Mutations in a minibinder against the N-acetyltransferase ycf52

The target is the N-acetyltransferase ycf52 from cyanobacteria (Cyanophyceae). Its site consists of an exposed beta strand and a neighbouring helix, with hydrophobic side chains between them and lysines along the rim.

Target sequence: MFSSSESSSSSSCQVEYEGYEGGGEESVSLNSRPSSSNNGRIFFSTDRDIDLYELEELCNAVGWSRRPLRKVKKAIQYSFLVVSMWQIRGNQRRLIGFARATSDHAFNATLWDVVVHPDFQNKGMGKALMKFIIKKLRSDDISNITLFADPHVVDFYRNLGFISDPEGIKGMFWYPD

Starting binder, 70 residues: VRRLPPMTLDELFDFIFDRVVELGADSFVIRMISRSDDDDDDDDTYIYYVRIGDEEYLAEVRDDDDDDRR

All structures and binding outcomes described here are computed predictions, and none has been measured.

In the starting model, the binder's second strand pairs with the target strand around Ile42 and Phe44, while its first helix lies against the target helix from Met125 to Ser139. Each mutant is made from the running best and compared with it, beginning with this design.

The first mutant combines Asp10 to Ser, Asp26 to Glu and Tyr49 to Gln. The binder's Asp10, in the first helix, forms salt bridges with target Lys127 and Lys131. Its loop residue Asp26 makes backbone hydrogen bonds with target Thr46, and Tyr49, in its third strand, has no lasting contact. The combination is predicted to diminish binding. Ser10 hydrogen bonds to both lysines, Glu26 keeps the backbone bonds, Gln49 stays uninvolved, and binder Ile30 loses contact with target Phe44. Losing the charge at position 10 may matter, but the three effects cannot be separated.

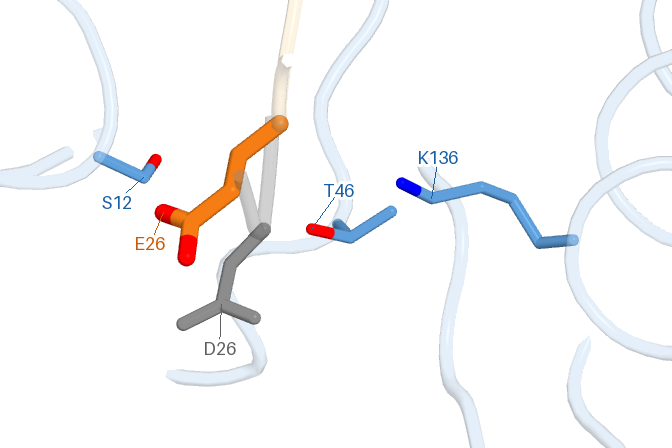
Asp26 to Glu, with the old side chain in gray, the new one in orange, and target Ser12, Thr46 and Lys136 in blue. In every panel, a dashed line is a polar contact in that particular model; the description keeps to bonds found in a majority of the models.

Asp10 to Thr changes only the binder residue that bridges those two lysines. Predicted binding falls, and the binder can no longer be placed reliably. Since neither Thr nor Ser is charged, both results suggest that the lysines favor an acidic partner.

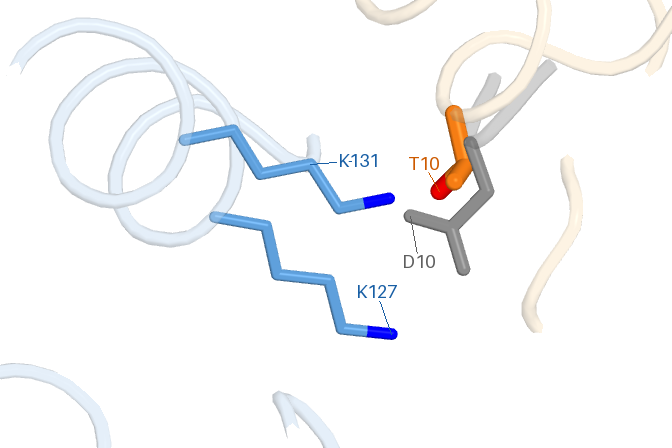
Asp10 to Thr, beside target Lys127 and Lys131.

Phe17 to His alters a binder helix residue that rests against target Ala128, Lys131, Phe132 and Lys135. This is predicted to diminish binding greatly, and no dependable bound arrangement emerges. The polar imidazole probably suits a patch made of a phenyl ring, a methyl group and lysine hydrocarbon chains poorly.

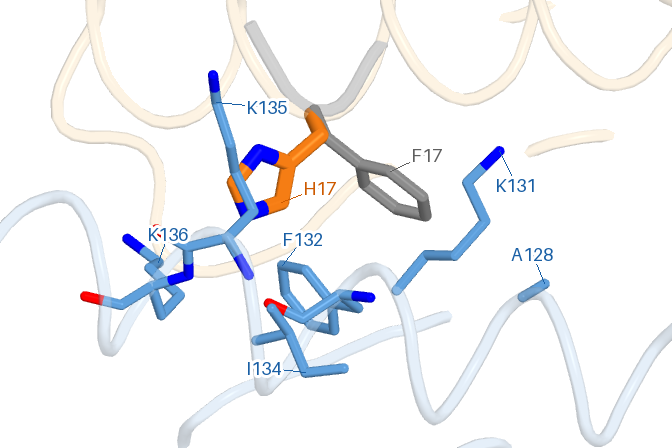
Phe17 to His, overlaid on the earlier pose, with target Ala128, Lys131, Phe132 and Lys135.

Asp26 to Lys reverses the charge of the binder loop residue bonded to target Thr46. The mutation is predicted to diminish binding, leaving the binder's position uncertain. Backbone bonds alone do not explain this, though a positive charge may be unwelcome in a loop that also touches target Lys136.

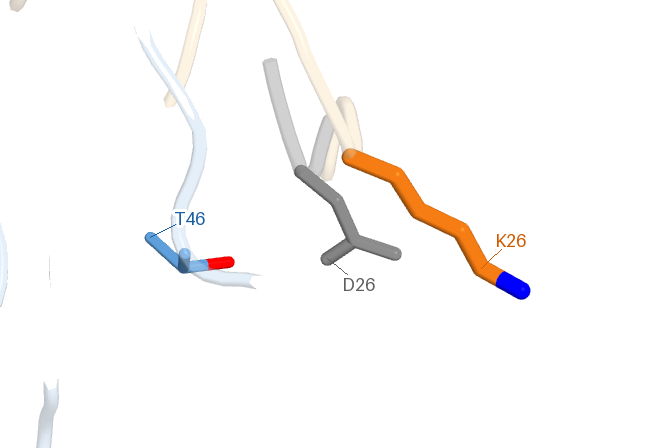
Asp26 to Lys, overlaid on the earlier pose, with target Thr46.

Val29 to Tyr enlarges a residue on the binder's pairing strand that lies against target Arg41 and Phe43. It is predicted to boost binding and becomes the running best. In a shifted pose, Tyr29 only grazes target Arg41, Ile42 and Phe43, binder Arg31 gains contact with target Tyr17, and binder Asp10 loses its bridge to Lys131. An aromatic ring may suit this face of the strand, but such light contacts do not clearly explain the gain.

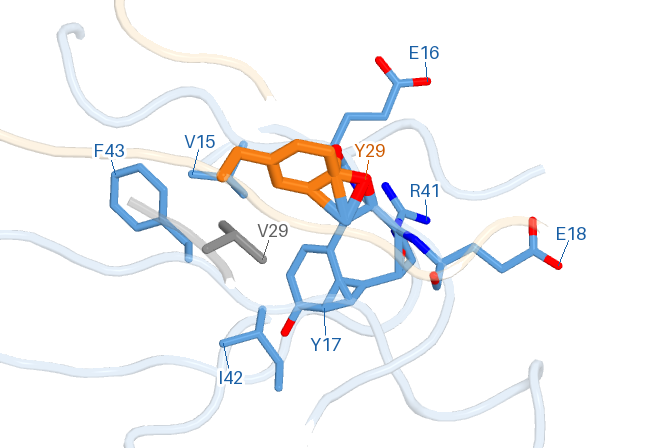
Val29 to Tyr, with target residues including Tyr17, Arg41, Ile42 and Phe43.

Further along the binder strand, Ile33 to Val trims a side chain that now has no persistent target contact. Predicted binding is about the same, so Ile33 stays. Valine merely brushes target Leu30 and Pro34, consistent with a peripheral position.

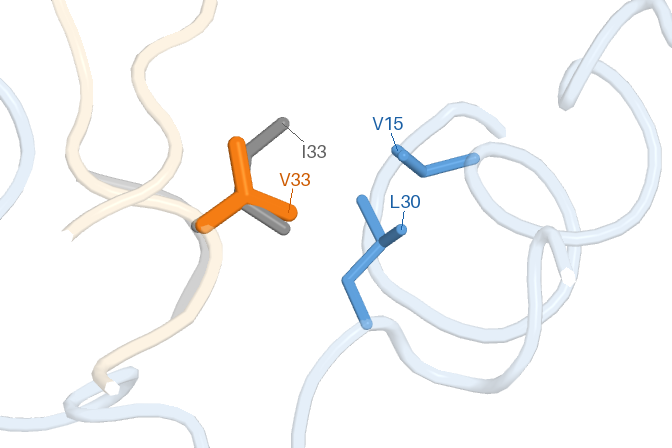
Ile33 to Val, with the old binder overlaid on the new pose, near target Val15 and Leu30.

Phe28 to Ile changes a binder strand residue whose backbone pairs with target Phe44 and whose ring meets both Phe44 and Phe132. The mutation is predicted to diminish binding sharply, and the complex cannot be modelled with confidence. The ring spans the target's strand and helix, and a shorter, branched side chain probably cannot fill that space.

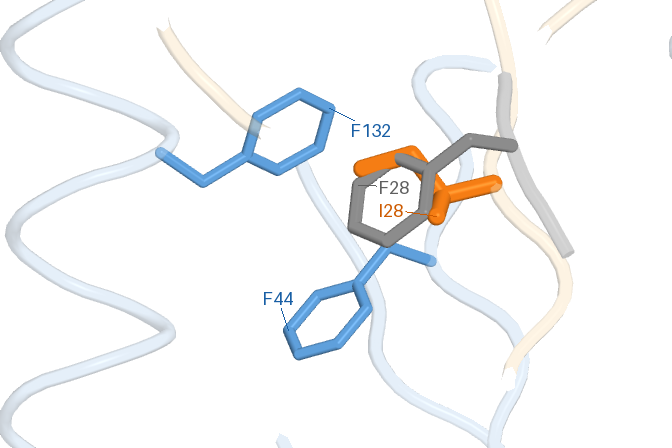
Phe28 to Ile, with target Phe44 and Phe132.

Arg31 to Trp replaces a binder strand residue that lies against target Tyr17 and Glu18. The change is predicted to boost binding and is carried forward. The pose adjusts, and Trp31 rests on target Arg41. Arg31 sat close to that arginine in the starting model, so relief of charge repulsion may contribute alongside the new packing.

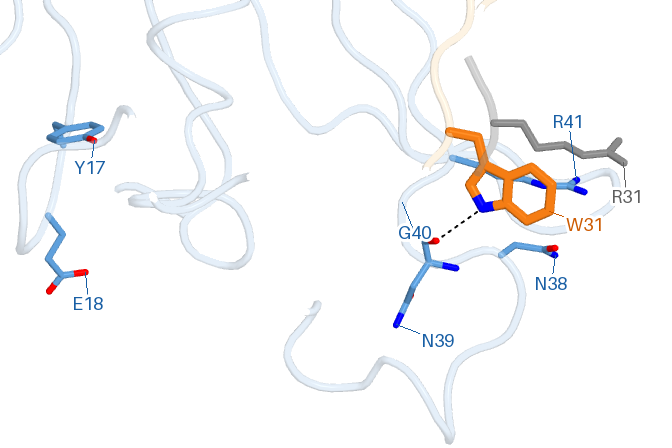
Arg31 to Trp, with target residues including Tyr17, Glu18 and Arg41.

Phe17 to Ile revisits the binder helix position facing target Ala128, Lys131, Phe132 and Lys135. Predicted to boost binding, it joins the running best. Ile17 keeps all these neighbours except Ala128, and binder Val21 leaves target Ser139 as the pose moves. Taken with the histidine result, this suggests that the position needs a nonpolar side chain, and that a compact one may let the helices settle together better.

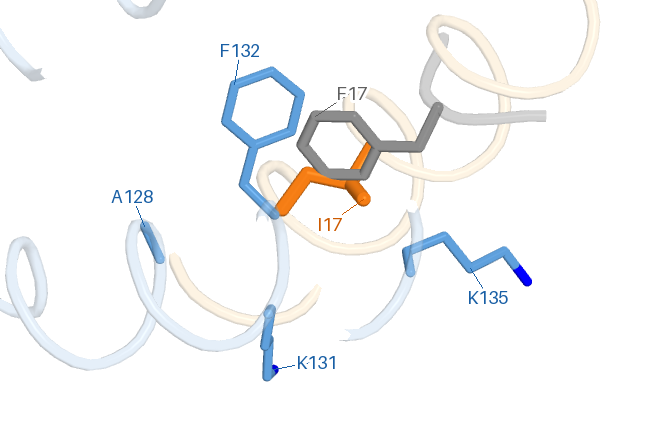
Phe17 to Ile, with target Ala128, Lys131, Phe132 and Lys135.

Arg69 to Phe falls in the binder's tail, where the arginine has no regular target partner. Binding is predicted to be essentially unchanged, and the mutation is not kept. The phenylalanine finds no stable contact either, which probably accounts for the result.

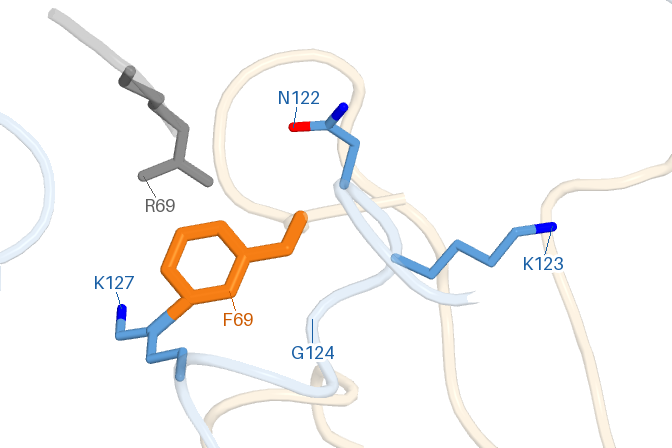
Arg69 to Phe, with the old binder overlaid on the new pose, near target Asn122, Lys123, Gly124 and Lys127.

Phe13 to Leu shrinks a binder helix residue that touches target Phe44, Met125 and Ala128. This is predicted to diminish binding. Leucine retains only the Ala128 contact, so it appears too short to reach across the site as the ring does.

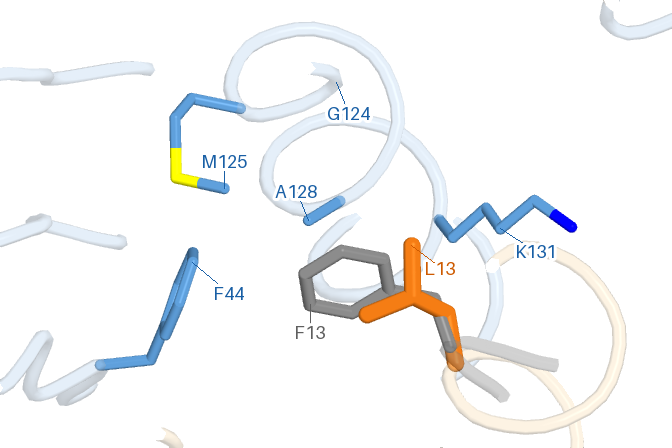
Phe13 to Leu, with target residues including Phe44, Met125 and Ala128.

The next mutant combines Ile17 to Phe, Tyr29 to Val and Trp31 to Phe. Beforehand, Ile17 contacts target Lys131, Phe132 and Lys135, Tyr29 contacts target Arg41 and Phe43, and Trp31 also meets Arg41. Together the mutations are predicted to diminish binding. The new residues keep those partners, and contacts with target Ala128 and Ser139 return. However, binder Asp10 loses its salt bridge to Lys131, which had re-formed in the running best. Undoing two earlier gains is a plausible cause, while the effect of Phe31 alone is unknown.

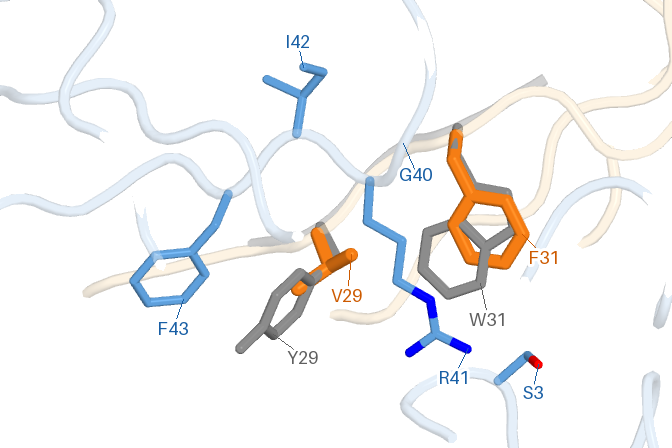
Trp31 to Phe and Tyr29 to Val, with the old binder overlaid on the new pose, near target Gly40, Arg41, Ile42 and Phe43.

Met32 to Leu alters a binder strand residue in faint contact with target Asn39 and Gly40. Predicted binding holds level, and Met32 remains. Leucine just skims Gly40, so neither side chain seems to contribute much.

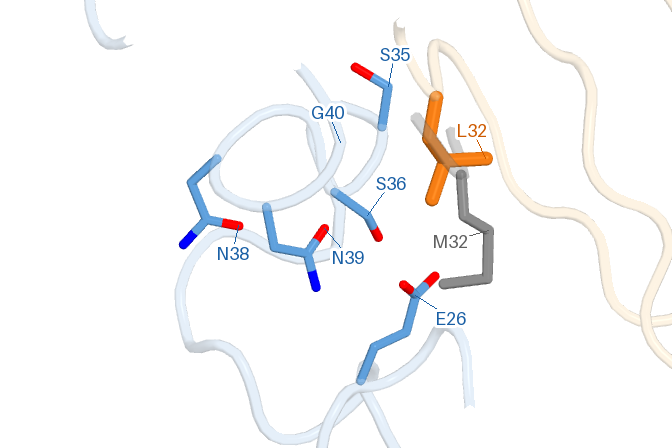
Met32 to Leu, with target residues including Asn38, Asn39 and Gly40.

Trp31 to Glu, Met32 to Phe and Arg35 to Lys come together on the binder's pairing strand. Trp31 rests on target Arg41, Met32 lightly touches target Asn39 and Gly40, and Arg35 has no lasting contact. The set is predicted to boost binding, and all three mutations enter the running best. Glu31 lies against Arg41, Phe32 forms a backbone hydrogen bond with Gly40, and Lys35 remains free. Longer strand pairing may help, as may an acid near Arg41, although no salt bridge is seen there. No single mutation can be given the credit.

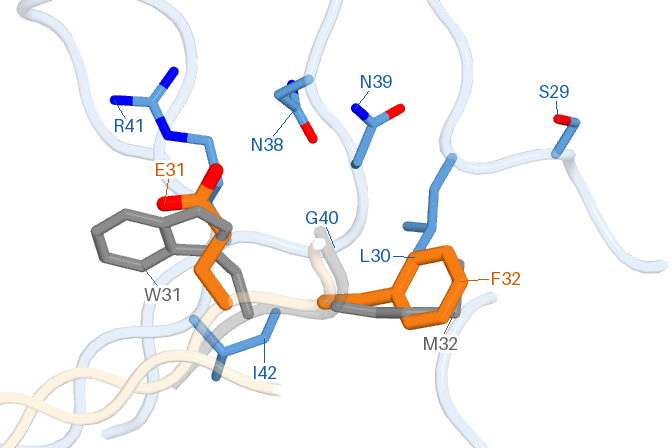
Trp31 to Glu and Met32 to Phe, with target residues including Asn39, Gly40 and Arg41.

Tyr29 to Leu replaces a binder side chain that by now lies against target Arg41 and Phe43 and hydrogen bonds to the arginine. Little changes in predicted binding, so Tyr29 is retained. Leucine keeps both packing contacts without the hydrogen bond, suggesting that bulk beyond that of valine matters more than the hydroxyl or the ring.

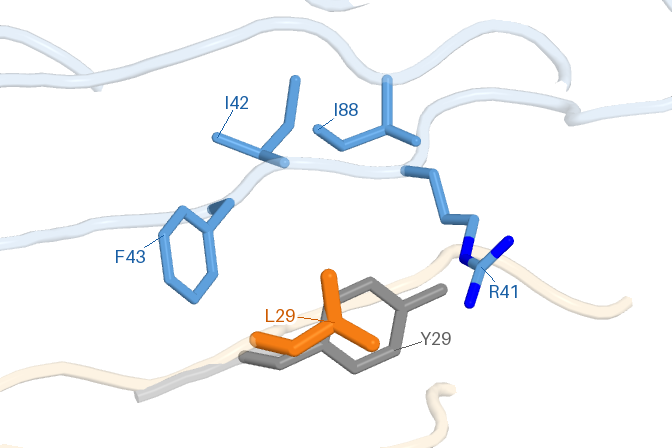
Tyr29 to Leu, with target Arg41, Ile42, Phe43 and Ile88.

Ile33 to Val is tried again in the present binder, where the isoleucine still lacks a consistent target partner. The predicted effect is neutral, and the running best stands. Valine makes no lasting contact either, so the missing methyl group probably costs nothing at the interface.

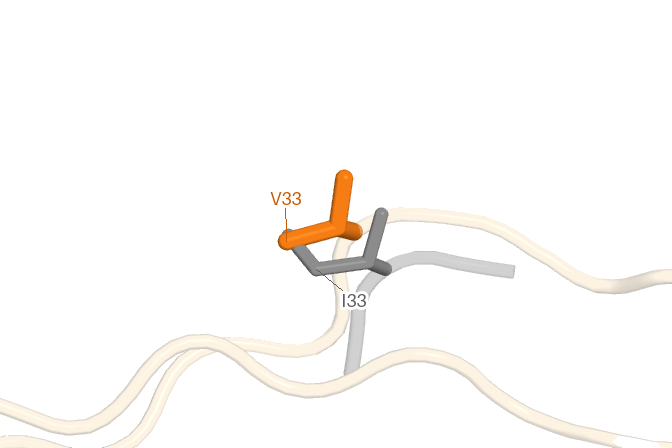
Ile33 to Val, with no target residue near enough to be drawn.

Arg69 to Phe is also repeated, with the binder's tail arginine still unengaged. Predicted binding stays about where it was, and Arg69 is kept. This time Phe69 settles against target Ile42 and Met125 and makes a backbone hydrogen bond with target Lys123. It is unclear why these contacts bring no gain, though the cost of ordering a flexible tail could offset them.

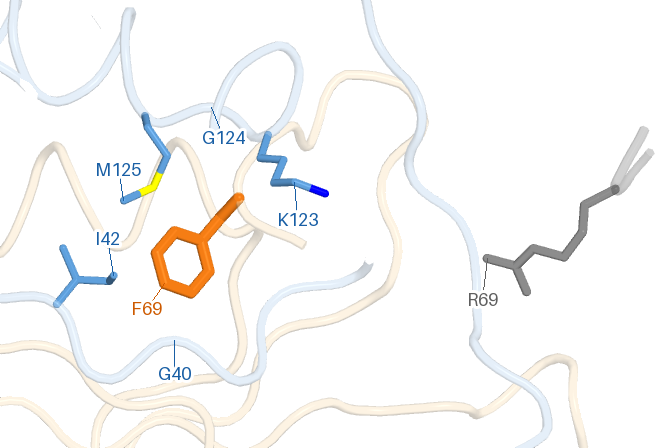
Arg69 to Phe, with the old binder overlaid on the new pose, near target Ile42, Lys123 and Met125.

Phe32 to Leu changes the binder residue whose backbone pairs with target Gly40. The mutant is predicted to bind about equally well and is not adopted. Leu32 preserves the hydrogen bond, which suggests that the pairing does not depend on the ring.

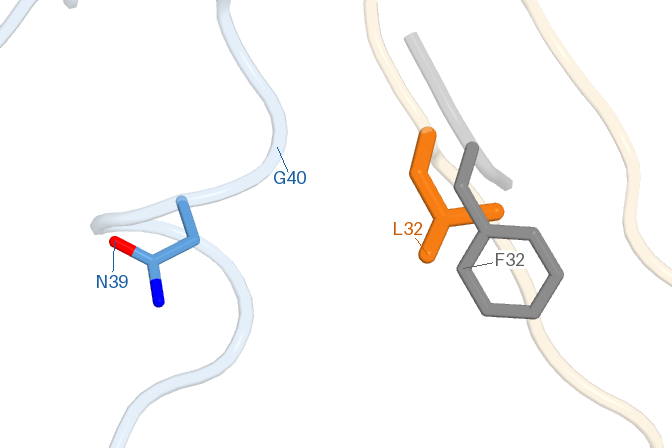
Phe32 to Leu, with target Asn39 and Gly40.

The overall best design differs from the start by Phe17 to Ile, Val29 to Tyr, Arg31 to Glu, Met32 to Phe and Arg35 to Lys. Together these are predicted to boost binding greatly, and the interface is modelled with confidence.

Final binder: VRRLPPMTLDELFDFIIDRVVELGADSFYIEFISKSDDDDDDDDTYIYYVRIGDEEYLAEVRDDDDDDRR

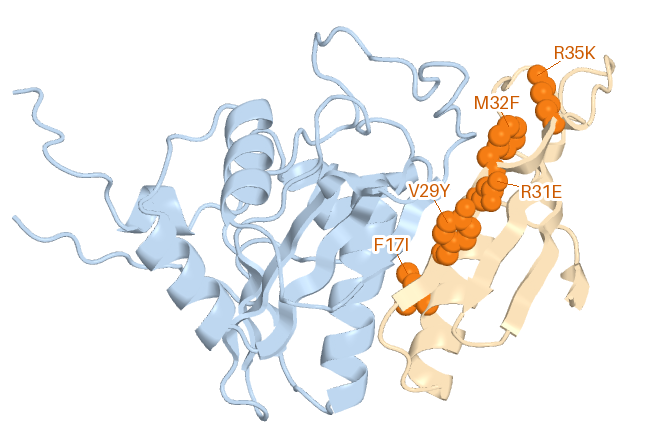
The final complex, with the target in pale blue, the binder in pale orange and the side chains that differ from the start as orange spheres.

For this target, the predictions favor a binder that pairs a strand with the target's strand and lays a helix alongside. The backbones of binder residues 26, 28, 30 and 32 bond to target Thr46, Phe44, Ile42 and Gly40, respectively. The hydrophobic core does best with phenylalanine at binder positions 13 and 28, each reaching both the target's strand and its helix, and with a compact nonpolar residue such as isoleucine at 17. Around that core, binder Asp10, Asp14 and Asp18 meet target Lys127, Lys131 and Lys135, though only Asp10 is tested by mutation.

On the strand's other face, the predictions favor tyrosine or leucine at binder position 29, against target Arg41 and Phe43. At 31 they prefer tryptophan to arginine, and glutamate does well in combination with its accompanying mutations. Position 32 accepts phenylalanine or leucine, and the changes tried at 33 and 69 make little difference. The predictions argue against smaller aliphatic residues at 13 or 28, a polar residue at 17, loss of the acid at 10, and positive charge at 26 or 31.